# Editing a nanobody against ARAD1D48334p

A histidine, whose ring can both pack and hydrogen-bond, sits on a helix of ARAD1D48334p, a protein from saccharomyceta. The mostly helical surface around it is the site for a 113-residue nanobody. All structures and binding outcomes here are computed predictions, and none has been measured.

Target sequence, possibly one domain of the protein: MAEDGRYIVRFKASATDDEYKKTIEGIKAAGGKVTHEYTLFKGFAAYLPQGHLTTLSTHPAVDEVENDQQVHTQ

Starting nanobody: QVQLVESGGGLVQPGRSLRLSCAASGYSSEYLNIAWYRQAPGKQRELVASIDIFDTTKYADSVKGRFTISRDNGKNTVYLQMNSLKPEDTAVYYCNVIGTNYWGQGTQVTVSS

Numbering is sequential along each chain and follows no antibody scheme. Each variant is made from, and compared with, the best design so far, called the working design.

## 1. N33T

The binder's Asn33, in CDR1, only grazes target His52. Bearing N33T, the binder is predicted to bind less strongly. The variant cannot be placed reliably on the target, so no contacts explain the loss. Asn33 stays.

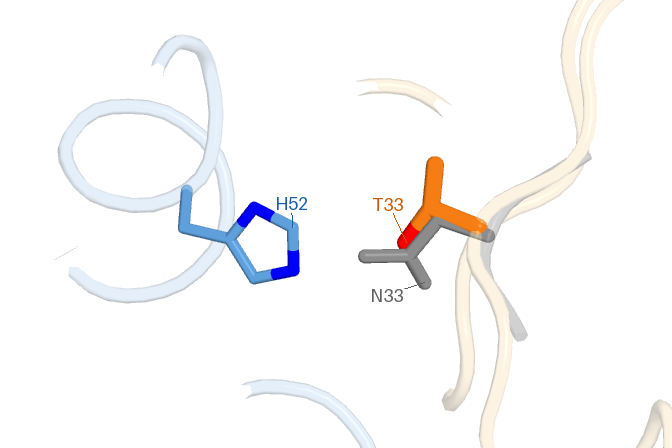
N33T beside His52, with the old side chain gray, the new one orange and the target blue. These views use one predicted model apiece and draw its polar contacts as dashes; only those that persist from model to model count as bonds in the text.

## 2. N33Q

The same Asn33, at the edge of target His52, gains one methylene. Applied to this binder, N33Q is predicted to benefit binding. Gln33 packs against target His52 and Thr55 and hydrogen-bonds to Thr55, probably because its amide reaches farther. Binder Phe54 also gains contact with Thr55, while binder Ile53 eases off target Lys22. N33Q joins the working design.

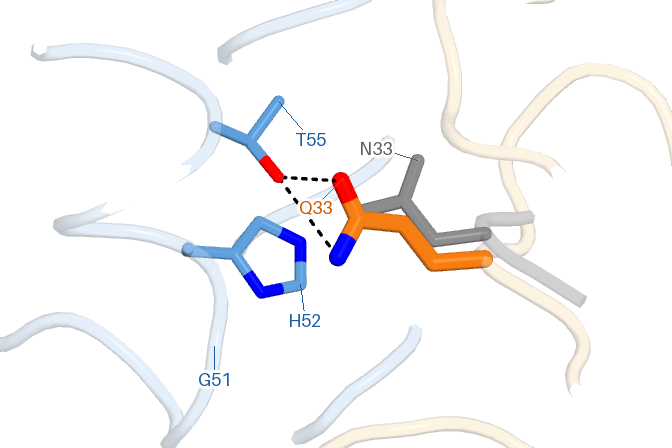
N33Q with target Gly51, His52 and Thr55.

## 3. Y31R

Tyr31, in CDR1, lies against target Lys22 and Glu25. If Y31R is made, binding is expected to be far poorer. No dependable pose emerges. Arginine could in principle pair with Glu25, but it may be repelled by Lys22 and miss the ring's packing. Tyr31 stays.

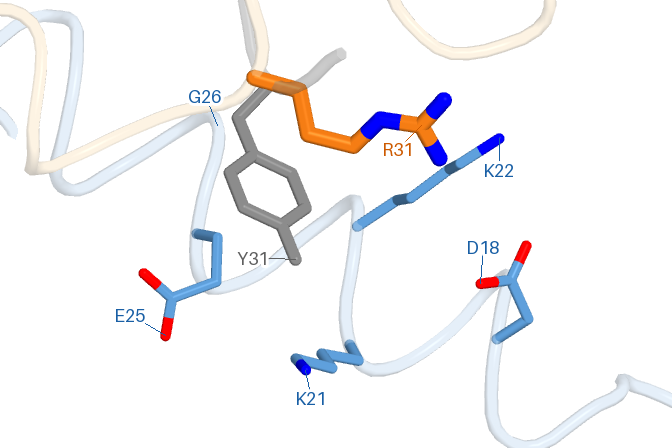
Y31R laid onto the earlier design's pose, near target Lys22 and Glu25.

## 4. I53Y

Ile53, in CDR2, only brushes target Lys22, Thr23 and Thr55. The I53Y variant's predicted affinity is higher than the working design's. Tyr53 packs against target Thr23, Gly26, His52 and Thr55 and hydrogen-bonds to His52, which also gains bonds from binder Gln33 and the backbone of binder Ile98. The ring plausibly fills the space over the glycine while its hydroxyl reaches the histidine. I53Y is carried forward.

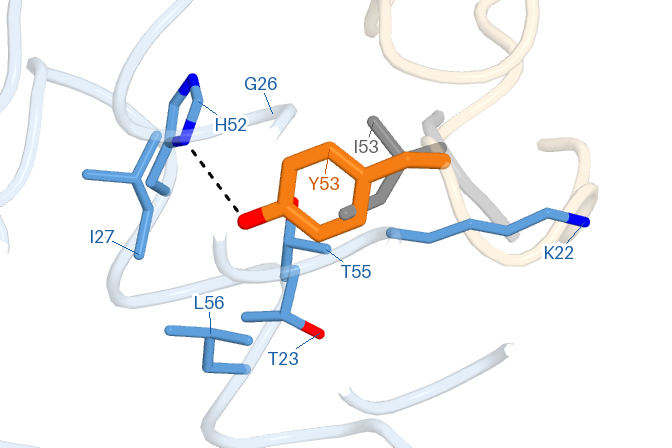
I53Y among target Thr23, Gly26, His52 and Thr55.

## 5. Y31S+Y53T

Two binder tyrosines change: Tyr31, against target Lys22 and Glu25, and Tyr53, against target Thr23, Gly26, His52 and Thr55. Bearing Y31S+Y53T, the binder is predicted to bind much less strongly. Its placement is uncertain. Small hydroxyl side chains probably cannot replace the rings, though neither edit's share is isolated. Both are dropped.

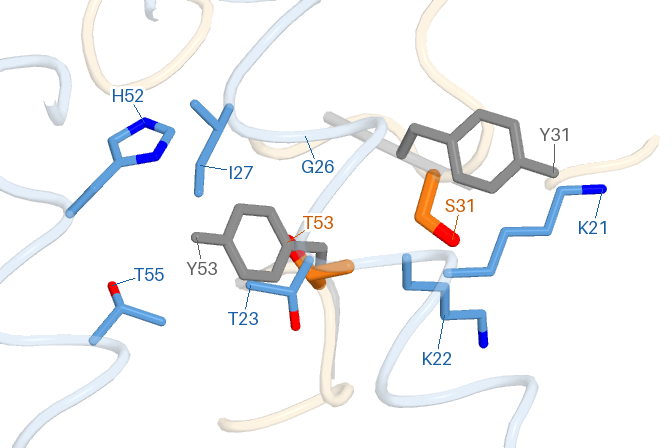
Y31S+Y53T laid onto the earlier design's pose, near target Lys22, Thr23 and His52.

## 6. Q33L+F54Y

Binder Gln33 hydrogen-bonds to target His52 and Thr55, and Phe54, in CDR2, rests on target Glu19, Thr55, Leu56 and His59. Applied together, Q33L+F54Y is predicted to be about neutral for binding. Leu33 keeps only the packing against His52. Tyr54 touches target Thr23, Thr55 and His59 and hydrogen-bonds to Thr23. The new bond may offset those lost, or both edits may matter little. The working design is unchanged.

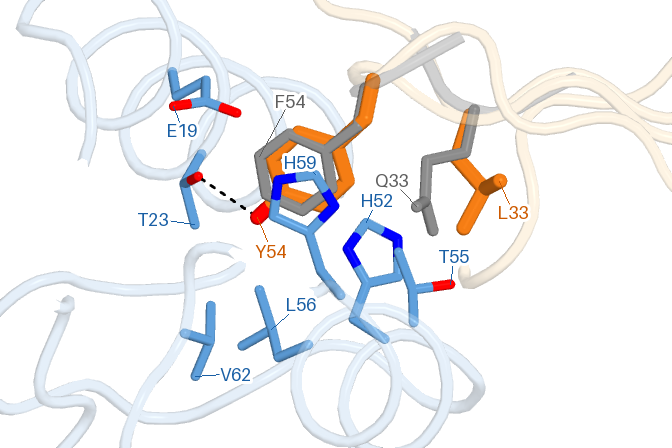
Q33L+F54Y with target Thr23, His52, Thr55 and His59.

## 7. Y53M+F54I

Both CDR2 rings become aliphatic: Tyr53, bonded to target His52, and Phe54, on target Glu19, Thr55, Leu56 and His59. With Y53M+F54I, binding is expected to be far poorer. Met53 touches target Lys22, Thr23 and Gly26, Ile54 keeps only Glu19 and His59, and binder Gln33 stops packing against His52. The looser hold around His52 and Thr55 seems to outweigh a new hydrogen bond from binder Lys58 to target Thr58. Neither edit is kept.

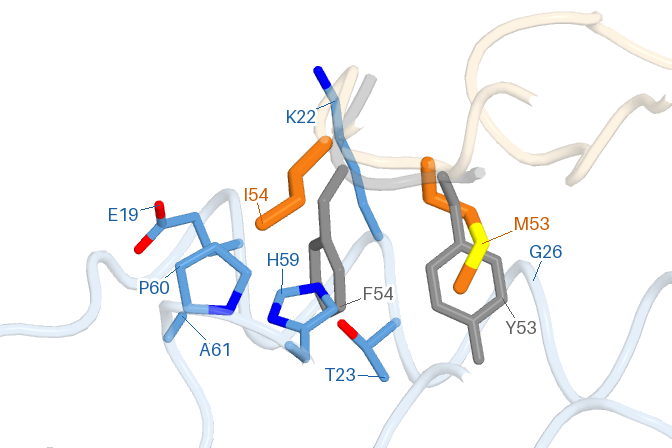
Y53M+F54I with target Glu19, Lys22, Thr23, Gly26 and His59.

## 8. Y27K+D52N

Tyr27, in CDR1, hydrogen-bonds to the side chain and backbone of target Glu25 and touches target Ala29. Asp52, in CDR2, rests on target Thr55. The Y27K+D52N variant's computed affinity is higher than the working design's. Lys27 and Asn52 keep the packing, but the Glu25 bonds disappear, so the contacts do not explain the gain. Both edits make the binder more positive, which may suit the site's acidic residues, but neither can be credited alone. Both are carried forward.

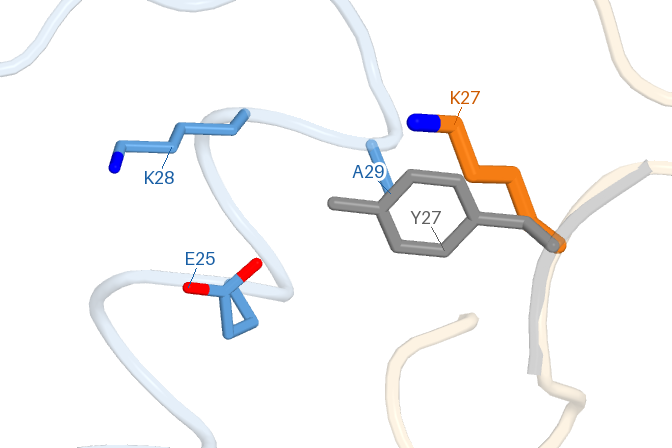
Y27K with target Glu25, Lys28 and Ala29.

## 9. T100F

Thr100, in CDR3, sits against target Ala30. Bearing T100F, the binder is predicted to bind less strongly. Phe100 still touches Ala30, and binder Val97 now does too, so the contacts give no clear cause. The larger ring finds no additional partner. Thr100 stays.

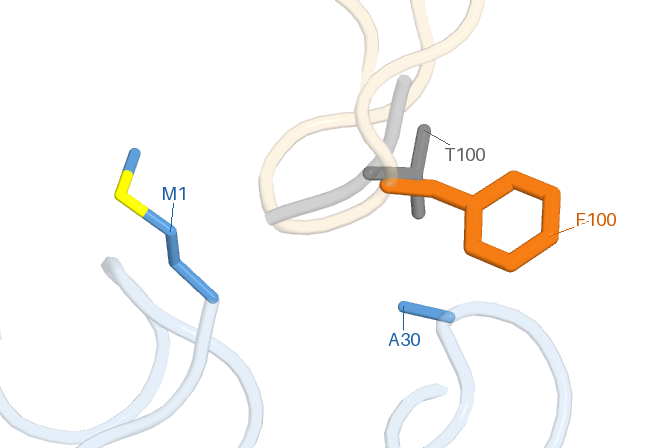
T100F with target Met1 and Ala30.

## 10. Y53I

Binder Tyr53, spanning target Thr23, Gly26, His52 and Thr55, returns to isoleucine. Applied to this binder, Y53I is predicted to be detrimental. Ile53 reaches only target Lys22 and Thr23, and binder Phe54 loses target Glu19. A new backbone hydrogen bond between binder Gly99 and target Met1 apparently cannot replace the link to His52. Tyr53 stays.

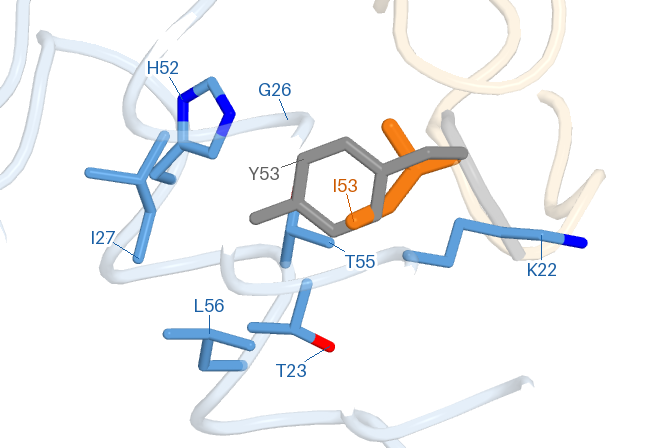
Y53I with target Lys22, Thr23 and His52.

## 11. Y53W

Binder Tyr53, bonded to target His52 and packed against target Thr55, takes a larger ring. If Y53W is made, binding is expected to be far poorer. Trp53 touches target Lys22, Thr23, Gly26 and His52, without the hydrogen bond or the Thr55 contact. Binder Gln33 and Phe54 lose packing against target His52 and Leu56, respectively, suggesting that the indole crowds its neighbours. The edit is dropped.

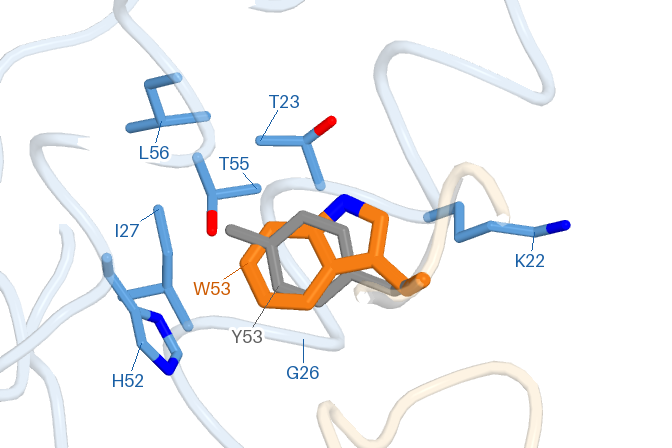
Y53W among target Lys22, Thr23, Gly26 and His52.

## 12. F54L

Binder Phe54 covers target Glu19, Thr55, Leu56 and His59. The F54L variant's modelled affinity is much lower than the working design's. Leu54 keeps Glu19 and His59 and picks up target Lys22, and binder Gly99 gains a backbone hydrogen bond with target Gln50. Leucine nevertheless misses Thr55 and Leu56, so this position probably needs a ring's breadth as well as hydrophobicity. Phe54 stays.

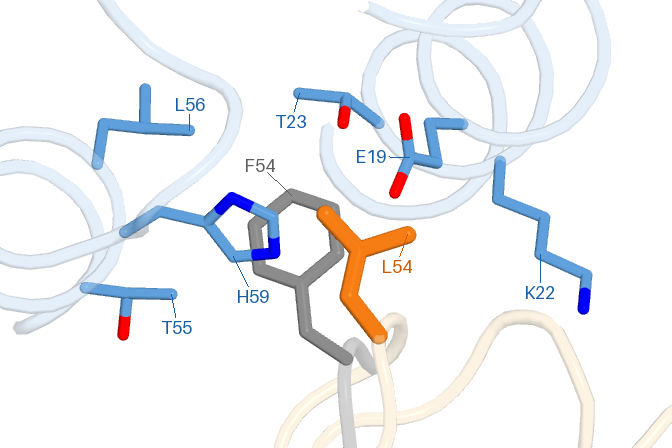
F54L with target Glu19, Lys22, Thr55, Leu56 and His59.

## 13. G99N

Gly99, in CDR3, skims target Met1, Ala30, Pro49 and Gln50. Bearing G99N, the binder is predicted to bind much less strongly. Asn99 packs against Gln50 and hydrogen-bonds to its backbone, while binder Phe54 loses target Glu19. These changes hardly explain so large a drop. The loop may need glycine's small size or backbone freedom. Gly99 stays.

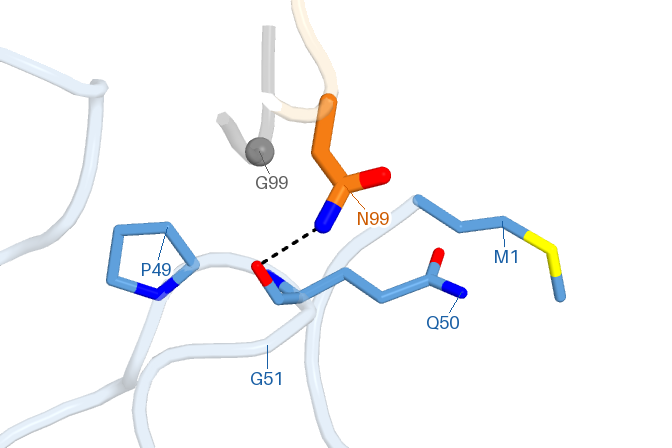
G99N with target Met1, Pro49, Gln50 and Gly51.

## 14. Q33N

Binder Gln33, which packs against and hydrogen-bonds to target His52 and Thr55, returns to asparagine. Applied to this binder, Q33N is predicted to weaken binding. Asn33 retains only the bond to Thr55, and binder Phe54 loses target Glu19. The shorter amide seems unable to serve both partners. Gln33 stays.

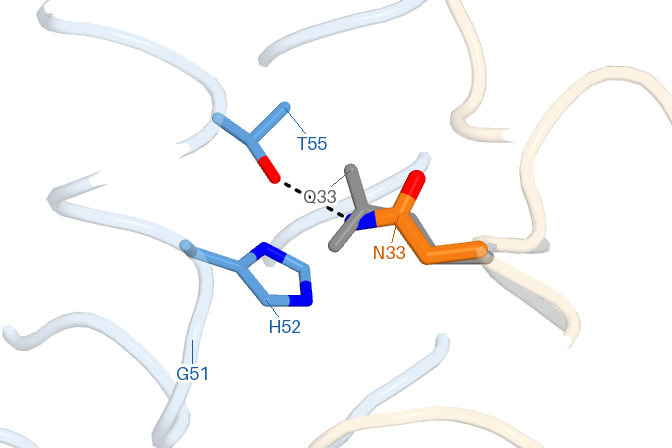
Q33N with target Gly51, His52 and Thr55.

## 15. Y53I+G99S

Binder Tyr53 bridges target Thr23 and His52, while binder Gly99 lightly meets the target's loops and Ala30. If Y53I+G99S is made, binding is expected to be far poorer. There is no trustworthy pose to inspect. Y53I alone costs less, so serine probably adds to the damage, consistent with a need for glycine. Neither edit is kept.

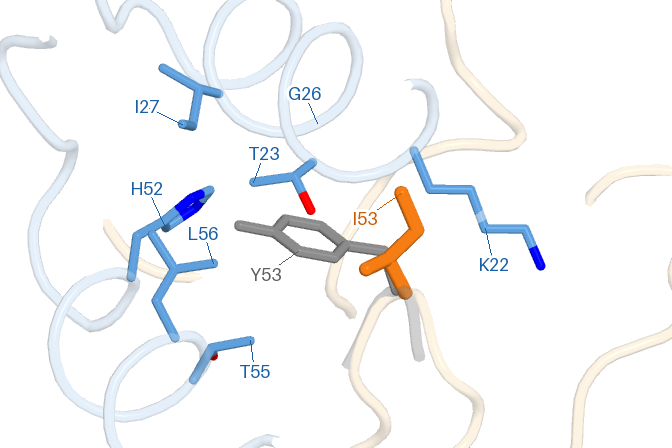
Y53I in the variant laid onto the earlier design's pose, near target Thr23, Gly26 and His52.

## 16. Y53D

Binder Tyr53, lying across target Thr23, Gly26, His52 and Thr55, becomes aspartate. The Y53D variant's predicted affinity is much lower than the working design's. It settles into no reliable pose. A short carboxylate probably forfeits the ring's packing and is costly to bury. Tyr53 stays.

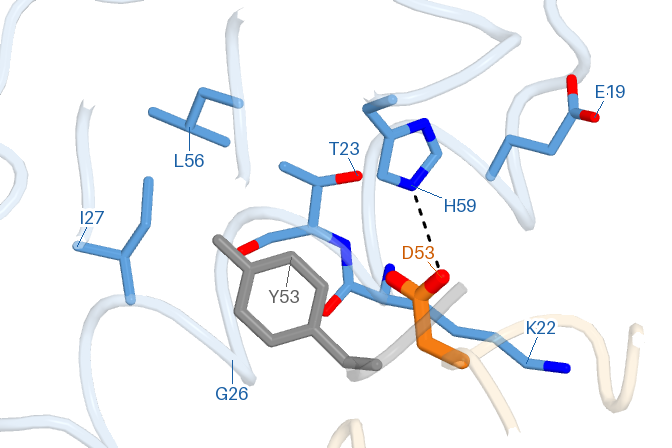
Y53D with target Glu19, Lys22, Thr23 and Gly26.

## The final design and what the target wants

The best design is variant 8, which carries Y27K+N33Q+D52N+I53Y and is predicted to bind far better than the start, with a confidently modelled interface.

Final sequence: QVQLVESGGGLVQPGRSLRLSCAASGKSSEYLQIAWYRQAPGKQRELVASINYFDTTKYADSVKGRFTISRDNGKNTVYLQMNSLKPEDTAVYYCNVIGTNYWGQGTQVTVSS

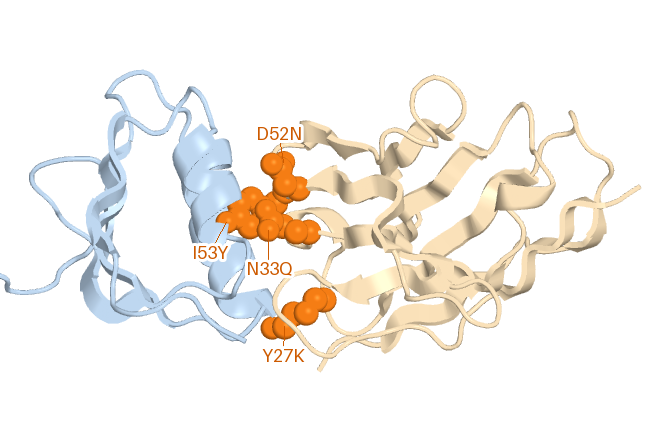
The final complex, with the target pale blue, the binder pale orange and side chains that differ from the start as orange spheres.

The predictions favor a binder that holds target His52 and Thr55 through positions 33, 53 and 54. Glutamine at 33 reaches both residues. Tyrosine at 53 combines packing with a hydrogen bond to His52, and outperforms isoleucine, aspartate and tryptophan. Position 54 appears to need an aromatic ring: phenylalanine extends to target Leu56 and His59, and tyrosine is comparable when paired with Leu33.

Around this core, the predictions favor binder Tyr31 against target Lys22 and Glu25, glycine at 99, and threonine over phenylalanine at 100. Binder Lys27 and Asn52 are favored as a pair. The predictions argue against removing the rings at 31, 53 or 54 and against adding bulk at 99 or 100, even when an edit brings a new contact.